User: What surface does the binder cover on this glycine transferase from Bacteroidota?

Target: MANTDAIAVMQPYVFPYIGYFQLINAVDVFVLYDDVNFIKGGWINRNRILLKEEDHTFTISCKKISSFSRINEIEANFTEKDKQKFLKKIEQSYIKAPYFKEAFAVVKEGLNGENQYIAEMCKKSISSVLGYLDIDTKLTVSSVEFSDTLGMGRADRLIEMTKRSGKSMYINVIGGKELYDKEYFEQNGVELSFIKSDSTIQYKQFDNDFVPWLSIIDVMMFNSKEEIKQMLTQYTLI

Starting binder: MTEEEKELMKKIDKKFERDLKEFAKLAERNPLNAEVMLLAFYEEVSNEFDEAGIDYKKLEDEFDEIHEKQLEKFEKLLEER

Modelled complex:
């Protein structure tokens, strides 16, 4: 059972890597951390797909990016023309993939409607995939639900979000293991766990050697919905 | 920039150099690890500005230049892995 009365908190990313969805699937409540600093050159507005069977980074252009702006303050520069150009790139890259029809519909749905703020674009991309994969996790937004906690220290804010959500466990990606102390969380009434994705997740793409770490878009193009649901459980908690 | 501001930028540049090298080691197979570590890094940098009593907006361009340089190094470190 992946769900353990838990919460996770992570910055909104556009069509993120499958590990992001493993984290969402592992918790009851997932908080999109949209009121922390925008990471310039990170994965909020960028991700990787195949193009001509090789790794290719796409970027959603943003207006006036500053390293100290909050993610929710950043406007996307993503016109209807940019949307059509992006969709054409996805089509050119993946038209021959076995699940193109289904995956492309999810991508289009994730970009539907207004695309004014990057954080909302990320949220829509994540929500479209969650709907497709039948993931029931409650999706919340830190700037909406937890704005009054902004002045707290990093660990204390996570503990507060966990308690306020009525949960007993906070799950972080394994990369945060050096940042957070299990004893400190436990002293404050919250169990801390770290999720580690199974490094053996691979699947067949085209005739290329497997290119890892790509957007969920790539995963959906080459795997059935059922296969992806199995991949969502291929992690350990430590 | 004042001398205090120059010293802060040097401190931040050294922090980038040290921390990104460690982040690359820890982000081996999971790009989520790199992004989480960068979030924590920015919180620490913000604390350095606050402790120095220096408004980061005054030095935004200088910080962004260091940031772009160090991100290029980080991406190269990831590619080498």
């Amino acid at each position: 059972m992946a769900n353990t009365d838990a919460i996770a908190v992570m910055q909104p990313y556009v069509f993120p890597y499958i590990g992001y969805f493993q984290l969402i699937n592992a918790v009851d409540v997932f908080v999109l951390y949209d009121d922390v600093n925008f990471i310039k050159g990170g994965w909020i507005n960028r991700n990787r797909i195949l193009l001509k069977e090789e790794d290719h980074t796409f970027t959603i252009s943003c207006k006036k990016i500053s390293s100290f702006s909050r993610i929710n303050e950043i406007e996307a520069n993503f016109t209807e023309k940019d949307k059509q150009k992006f969709l054409k790139k996805i089509e050119q890259s993946y038209i021959k993939a076995p699940y193109f029809k289904e995956a492309f519909a999810v991508v289009k749905e994730g970009l539907n409607g207004e695309n004014q703020y990057i954080a909302e674009m990320c949220k829509k991309s994540i929500s479209s995939v969650l709907g497709y994969l039948d993931i029931d996790t409650k999706l919340t937004v830190s700037s909406v639900e937890f704005s009054d906690t902004l002045g707290m220290g990093r660990a204390d804010r996570l503990i507060e979000m966990t308690k306020r959500s009525g949960k007993s466990m906070y799950i972080n990606v394994i990369g945060g293991k050096e940042l957070y102390d299990k004893e400190y969380f436990e002293q404050n009434g919250v169990e801390l766990s770290f999720i580690k994705s199974d490094s053996t997740i691979q699947y067949k793409q085209f005739d290329n050697d497997f290119v890892p770490w790509l957007s969920i878009i790539d995963v959906m193009m080459f795997n059935s919905k059922e296969e992806i649901k199995q991949m969502l459980t291929q992690y350990t908690l430590i | 920039m004042t001398e205090e501001e120059k010293e802060l930028m040097k401190k931040i540049d050294k922090k980038f150099e040290r921390d990104l090298k460690e982040f690359a080691k820890l982000a081996e197979r999971n790009p989520l690890n790199a992004e989480v570590m960068l979030l924590a890094f920015y919180e620490e940098v913000s604390n350095e500005f606050d402790e120095a009593g220096i408004d980061y907006k005054k030095l935004e361009d200088e910080f962004d230049e260091i940031h772009e340089k160090q991100l290029e190094k980080f991406e190269k470190l990831l590619e080498e892995r």

Advisor: Mostly loops, bordered by strands and helices. The binder's second helix runs from the target's Trp213, past Met10 and Trp43, to Arg154. Its third helix lies against target loops carrying Lys40 and Phe68. All structures and outcomes here are computed predictions, not measurements.

User: Take methionine in place of the binder's Leu39, with aspartate in place of Glu43: gain, loss, or wash?

Advisor: A predicted wash, so the starting design remains the parent, the best so far. Leu39 touches the target's Gln11, Tyr33 and Val36, whereas methionine keeps only Tyr33. Aspartate, though shorter than glutamate, preserves the salt bridge to target Arg154, which may help explain the tolerance.

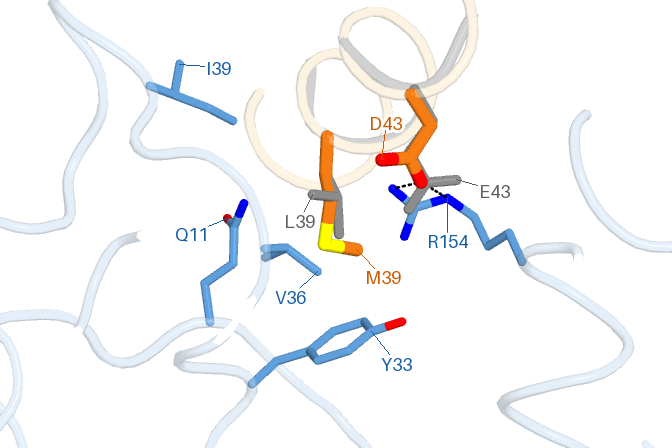
Methionine in place of Leu39 and aspartate in place of Glu43 near target Tyr33 and Arg154, with old side chains gray, new ones orange and target residues blue. The close-ups each come from a single predicted structure, whose polar contacts are dashed; the text counts only contacts that most of the models share.

User: Do tyrosine in place of Pro31, leucine in place of Glu60 and tryptophan in place of Glu68 undermine the parent's binding?

Advisor: Yes, they are predicted to, and the parent stays. Pro31 normally rests against target Tyr17 and Trp213, Glu60 hydrogen-bonds to target Ser66, and Glu68 only grazes target Lys40. Leucine cannot make that hydrogen bond, but the variant has no reliable placement, so the cause is unresolved.

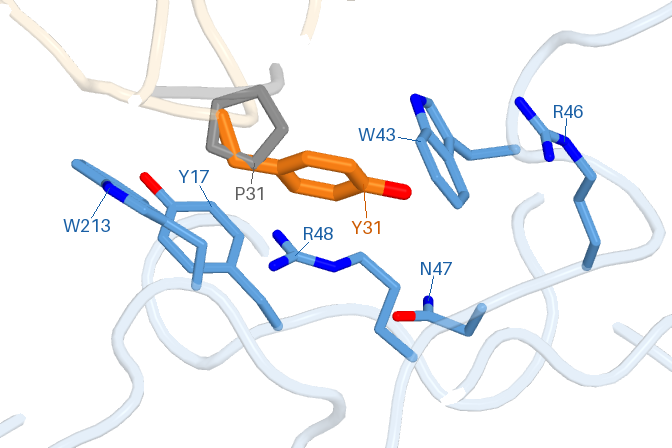
Tyrosine in place of Pro31, near target Tyr17 and Trp213.

User: Do tryptophan in place of Arg29, glutamine in place of Asn33 and methionine in place of Val45 favour binding or disfavour it?

Advisor: They are predicted to disfavour it and are dropped. In the parent, Arg29 meets target Trp213, Asn33 hydrogen-bonds to the backbone of target Gly175, and Val45 touches target Phe68. Each replacement is larger, so crowding is plausible, but the modelled complex is too uncertain to tell.

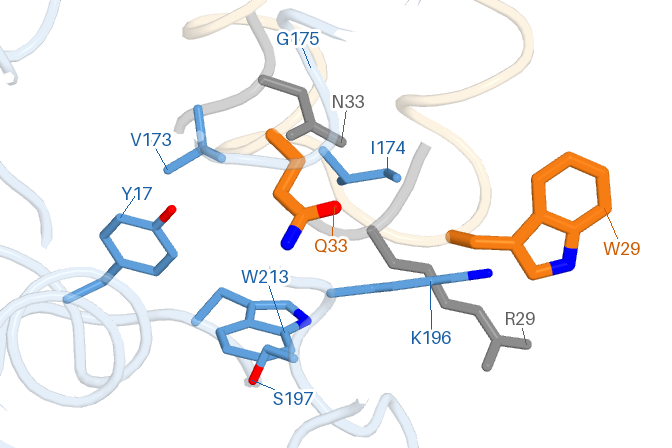
Glutamine in place of Asn33 and tryptophan in place of Arg29, near target Gly175 and Trp213.

User: Is methionine in place of Glu35 expected to increase affinity?

Advisor: Yes, an increase is expected, and this variant becomes the parent. Glutamate, on the second helix, lies against target Tyr13 and Trp43 and hydrogen-bonds to the latter's backbone. Methionine gives up that bond but keeps both aromatic neighbours and the backbone bond to target Gln11, and adds target Met10. This greasy patch probably prefers a flexible nonpolar chain to a charge that must shed water.

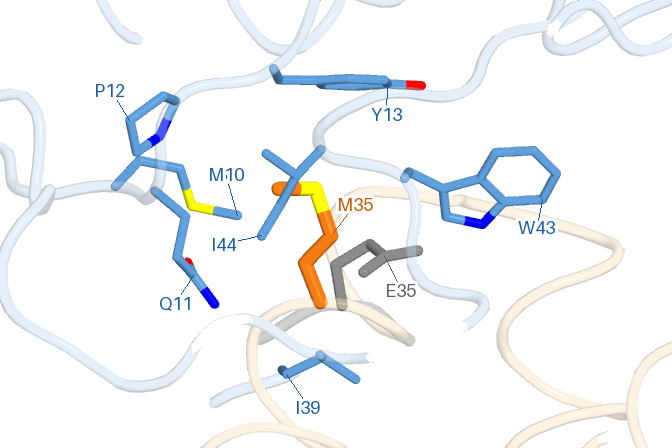
Methionine in place of Glu35, among target Met10, Gln11, Tyr13 and Trp43.

User: With lysine in place of Tyr56, does the variant hold the target more tightly?

Advisor: Seemingly yes, by prediction, and lysine is carried forward. Both side chains reach from the third helix to target Phe68. The binder's Glu60 now touches that ring too, and its Met37 reaches target Gly175. A subtle reseating may help, but the contact at position 56 does not itself explain the gain.

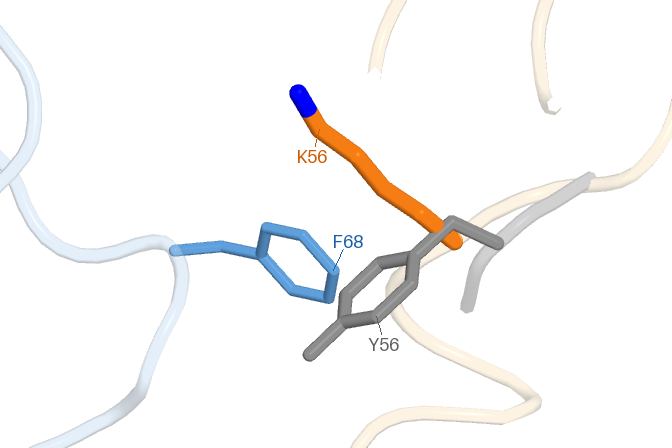
Lysine in place of Tyr56, beside target Phe68.

User: If glutamate in place of Leu38 and leucine in place of Lys56 were the only differences from the parent, would binding remain the same?

Advisor: No, it is predicted to decrease, so neither is kept. The positions still touch target Ile39 and Phe68 respectively, but a charge now faces the nonpolar isoleucine. The binder's Phe49 also leaves Phe68 as its Tyr42 arrives there. Either substitution could be responsible.

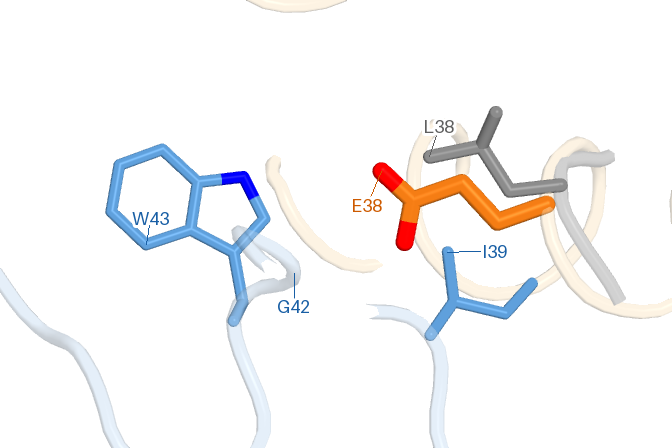
Glutamate in place of Leu38, near target Ile39 and Trp43.

User: Quick check on leucine in place of Glu22, glycine in place of Asn30 and aspartate in place of Glu44: gain, loss, or wash?

Advisor: A predicted gain, and all three enter the parent. Neither glutamate has a steady partner, whereas Leu22 touches target Glu178 and Asp44 forms a salt bridge with target Arg154. Glycine, in the binder's loop, largely gives up asparagine's contact with target Trp213. Meanwhile the binder's Met37 settles against target Glu178 and Leu179. The added charge pairing may help, but the credit cannot be divided.

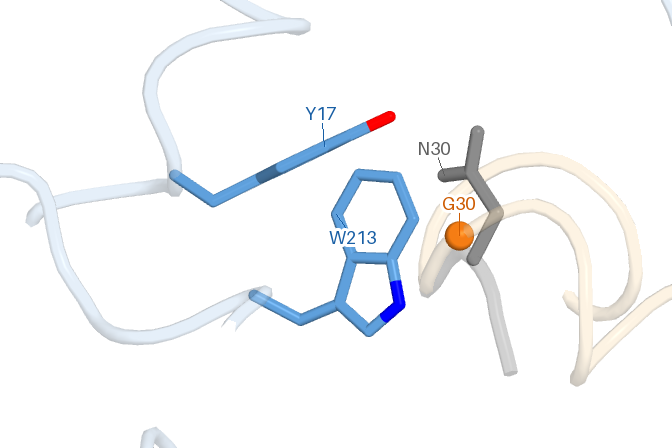
Glycine in place of Asn30, near target Tyr17 and Trp213.

User: Do serine in place of Leu32 and tryptophan in place of Lys57 undermine what the parent does well?

Advisor: No, they are predicted to build on it, and both are kept. Serine retains target Met10 and Tyr17 but loses leucine's contacts with Tyr13, Tyr20 and Val173. Tryptophan reaches target Ser66 and Phe68, where lysine has no lasting contact. Its broad ring may offset the lost packing, or the small serine may let the binder settle differently: binder Glu28 gains a backbone hydrogen bond to target Trp213.

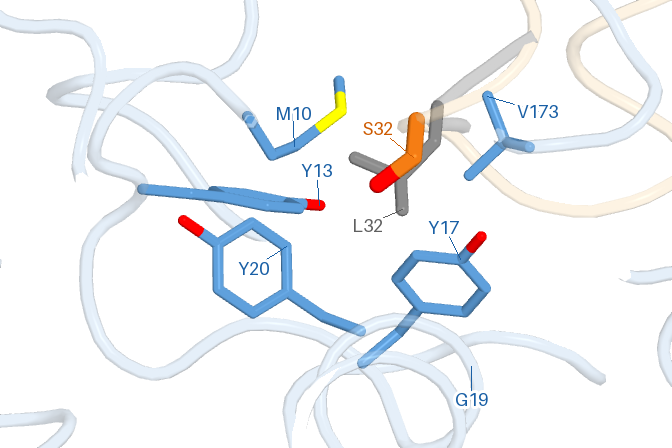
Serine in place of Leu32, near target Met10, Tyr13 and Tyr17.

User: Does glutamate in place of Asp64 favour binding or disfavour it?

Advisor: Neither, the prediction suggests, so the parent stands. Both acids form a salt bridge with target Lys40 and hydrogen-bond to target Ser67, glutamate using that residue's backbone. The extra length apparently adds little by itself.

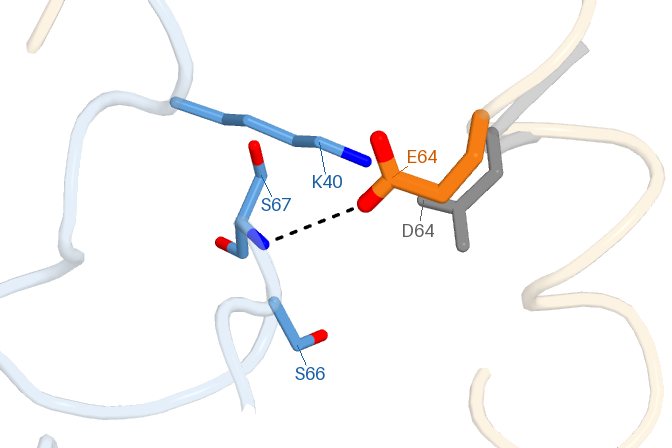
Glutamate in place of Asp64, near target Lys40 and Ser67.

User: Are arginine in place of Gly30 and tyrosine in place of Val36 expected to increase affinity?

Advisor: No, a large decrease is expected, and both are discarded. Gly30 only brushes target Tyr17 and Trp213, while the binder's Val36 nestles against target Met10 and Val173. Tyrosine may be too big for that space, or arginine may disturb the loop. With no dependable bound arrangement, both ideas remain inferences.

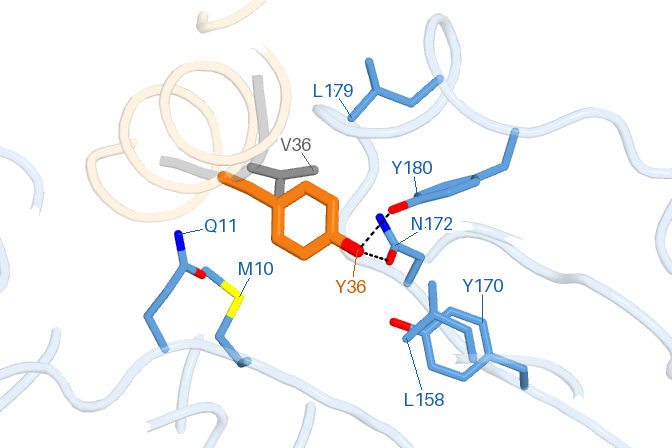
Tyrosine in place of the binder's Val36, near target Met10, Gln11 and Leu179.

User: With glutamate in place of Asp64 and asparagine in place of His67, does the variant grip more tightly?

Advisor: It is predicted to, and it becomes the parent. Histidine simply leans on target Lys40, whereas asparagine's amide hydrogen-bonds to that residue's backbone. Glu64 still touches Lys40, without the salt bridge, and hydrogen-bonds to target Ser67. Since glutamate alone makes no difference, asparagine probably matters, either by itself or in partnership with it.

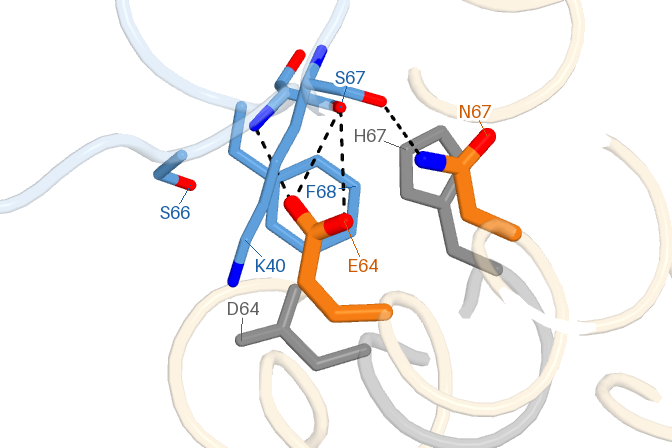
Glutamate in place of Asp64 and asparagine in place of His67, near target Lys40 and Ser67.

User: If leucine in place of Arg29 were the only difference, would binding remain the same?

Advisor: Yes, about the same in the prediction, so arginine stays. At the end of the first helix, it now touches target Ile174 and Lys196, bringing two positive charges close. Leucine keeps only Ile174. Relief from repulsion may be balanced by lost contact.

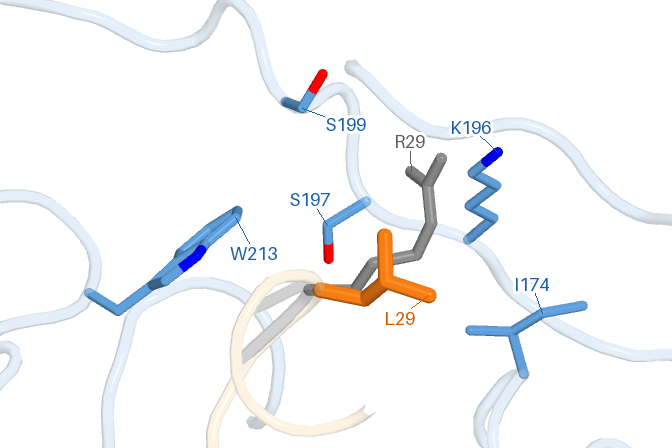
Leucine in place of Arg29, near target Ile174 and Lys196.

User: What about leucine in place of Met37 with alanine in place of Tyr42: gain, loss, or wash?

Advisor: A predicted loss, leaving the parent unchanged. Leucine keeps methionine's contacts with target Glu178 and Leu179. Tyrosine spans target Asn37, Ile39 and Ser67, but alanine reaches only Ile39. The binder's Met35 also loses its backbone bond to target Gln11. Removing the ring is the likelier cause, though it is not tested alone.

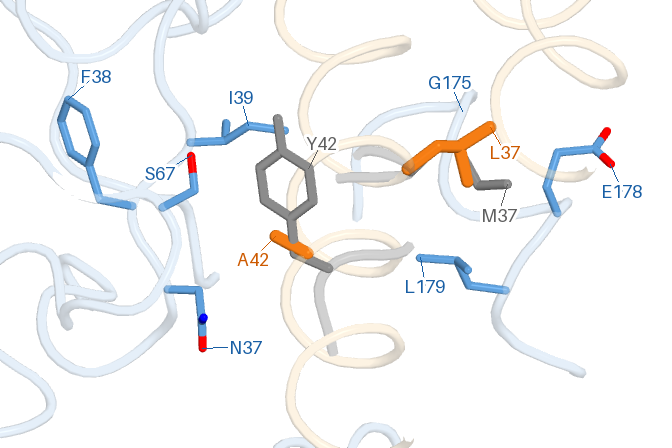
Alanine in place of Tyr42 and leucine in place of Met37, near target Asn37, Ile39, Glu178 and Leu179.

User: Does leucine in place of Met37, paired with aspartate in place of Ser46, undermine the parent's binding?

Advisor: No, it is predicted to keep pace, and the parent is retained. Leucine again meets target Glu178 and Leu179. Aspartate hydrogen-bonds to target Asn37, which serine scarcely reaches, but may gain little over bonding to water. Leucine's apparent tolerance here strengthens the suspicion about alanine at position 42.

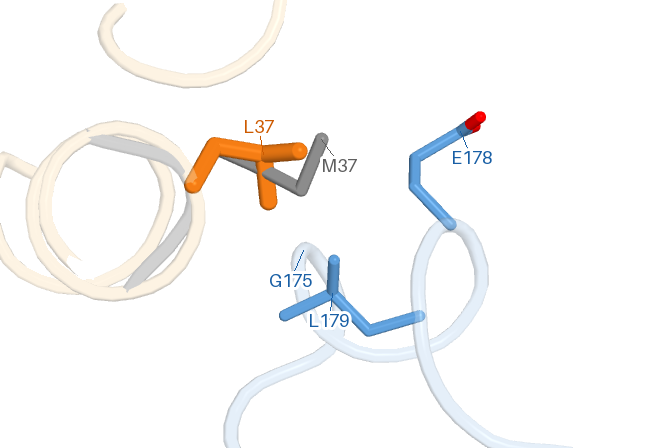
Leucine in place of Met37, beside target Gly175, Glu178 and Leu179.

User: Do leucine in place of Arg29 and tyrosine in place of Phe74 favour binding or disfavour it?

Advisor: Neither, as modelled, so they are not adopted. Leucine again keeps target Ile174 and leaves Lys196. Tyrosine loses phenylalanine's contact with target Trp43, suggesting that contact is dispensable. At target Lys40, the binder's Glu64 gains a salt bridge while its Asn67 loses the hydrogen bond, perhaps an even trade.

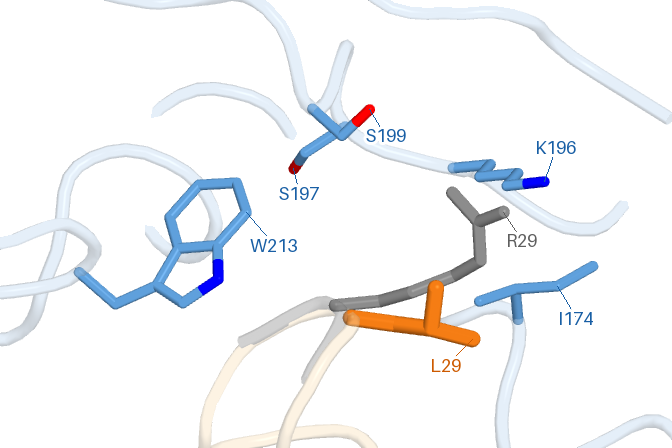
Leucine in place of Arg29, near target Ile174, Lys196 and Trp213.

User: Are leucine in place of Met37 and glutamine in place of Glu43 expected to increase affinity?

Advisor: No change is expected, and the parent stays. Leucine preserves the contacts with target Glu178 and Leu179. Glutamine exchanges the salt bridge to target Arg154 for a hydrogen bond, which may suffice because the binder's Asp44 still offers a negative charge nearby.

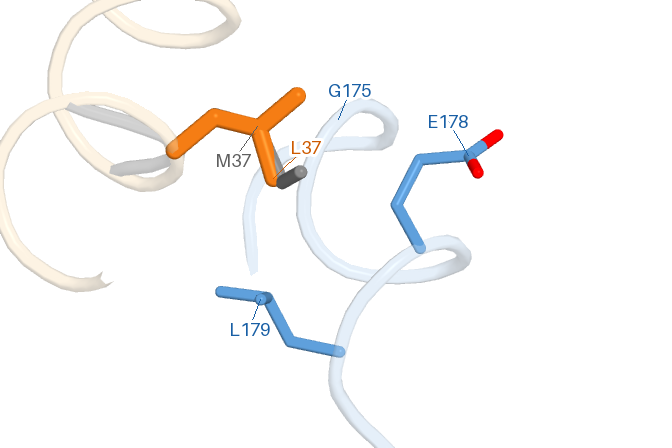
Leucine in place of Met37, near target Glu178 and Leu179.

User: Which design is best overall?

Advisor: The parent that gains Glu64 and Asn67, which also carries Leu22, Gly30, Ser32, Met35, Asp44, Lys56 and Trp57. It is predicted to bind far better than the start, with a confidently modelled interface.

Final binder: MTEEEKELMKKIDKKFERDLKLFAKLAERGPSNAMVMLLAFYEDVSNEFDEAGIDKWKLEDEFEEINEKQLEKFEKLLEER

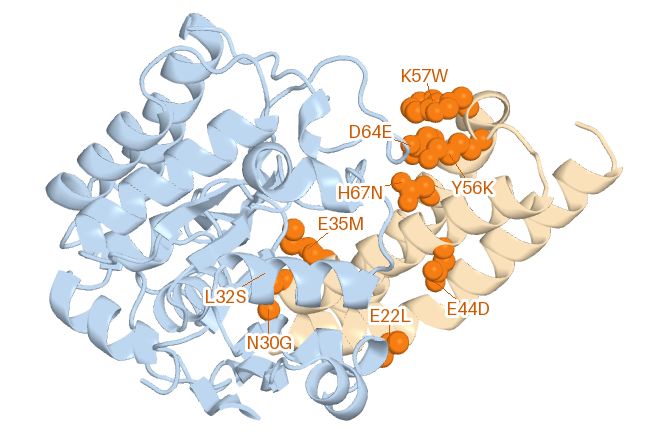
The final complex, with the target pale blue, the binder pale orange and side chains that differ from the start as orange spheres.

User: What does this target want from a binder?

Advisor: Along the second helix, the predictions favour nonpolar side chains: methionine at 35 against target Met10, Tyr13 and Trp43, compact valine at 36, methionine or leucine at 37, leucine at 38 and a tyrosine ring at 42. Target Arg154 suits aspartate at 44 with an acid or amide at 43.

On the third helix, they favour lysine at 56 and tryptophan at 57 around target Phe68, and glutamate at 64 with asparagine at 67 to hydrogen-bond the target's Ser67 and Lys40. Positions 29 and 74 look more forgiving.

They argue against a charge at 35. More tentatively, since these substitutions come in combinations, they favour avoiding a charge at 38, alanine at 42, and added bulk at 30, 31, 33 or 36.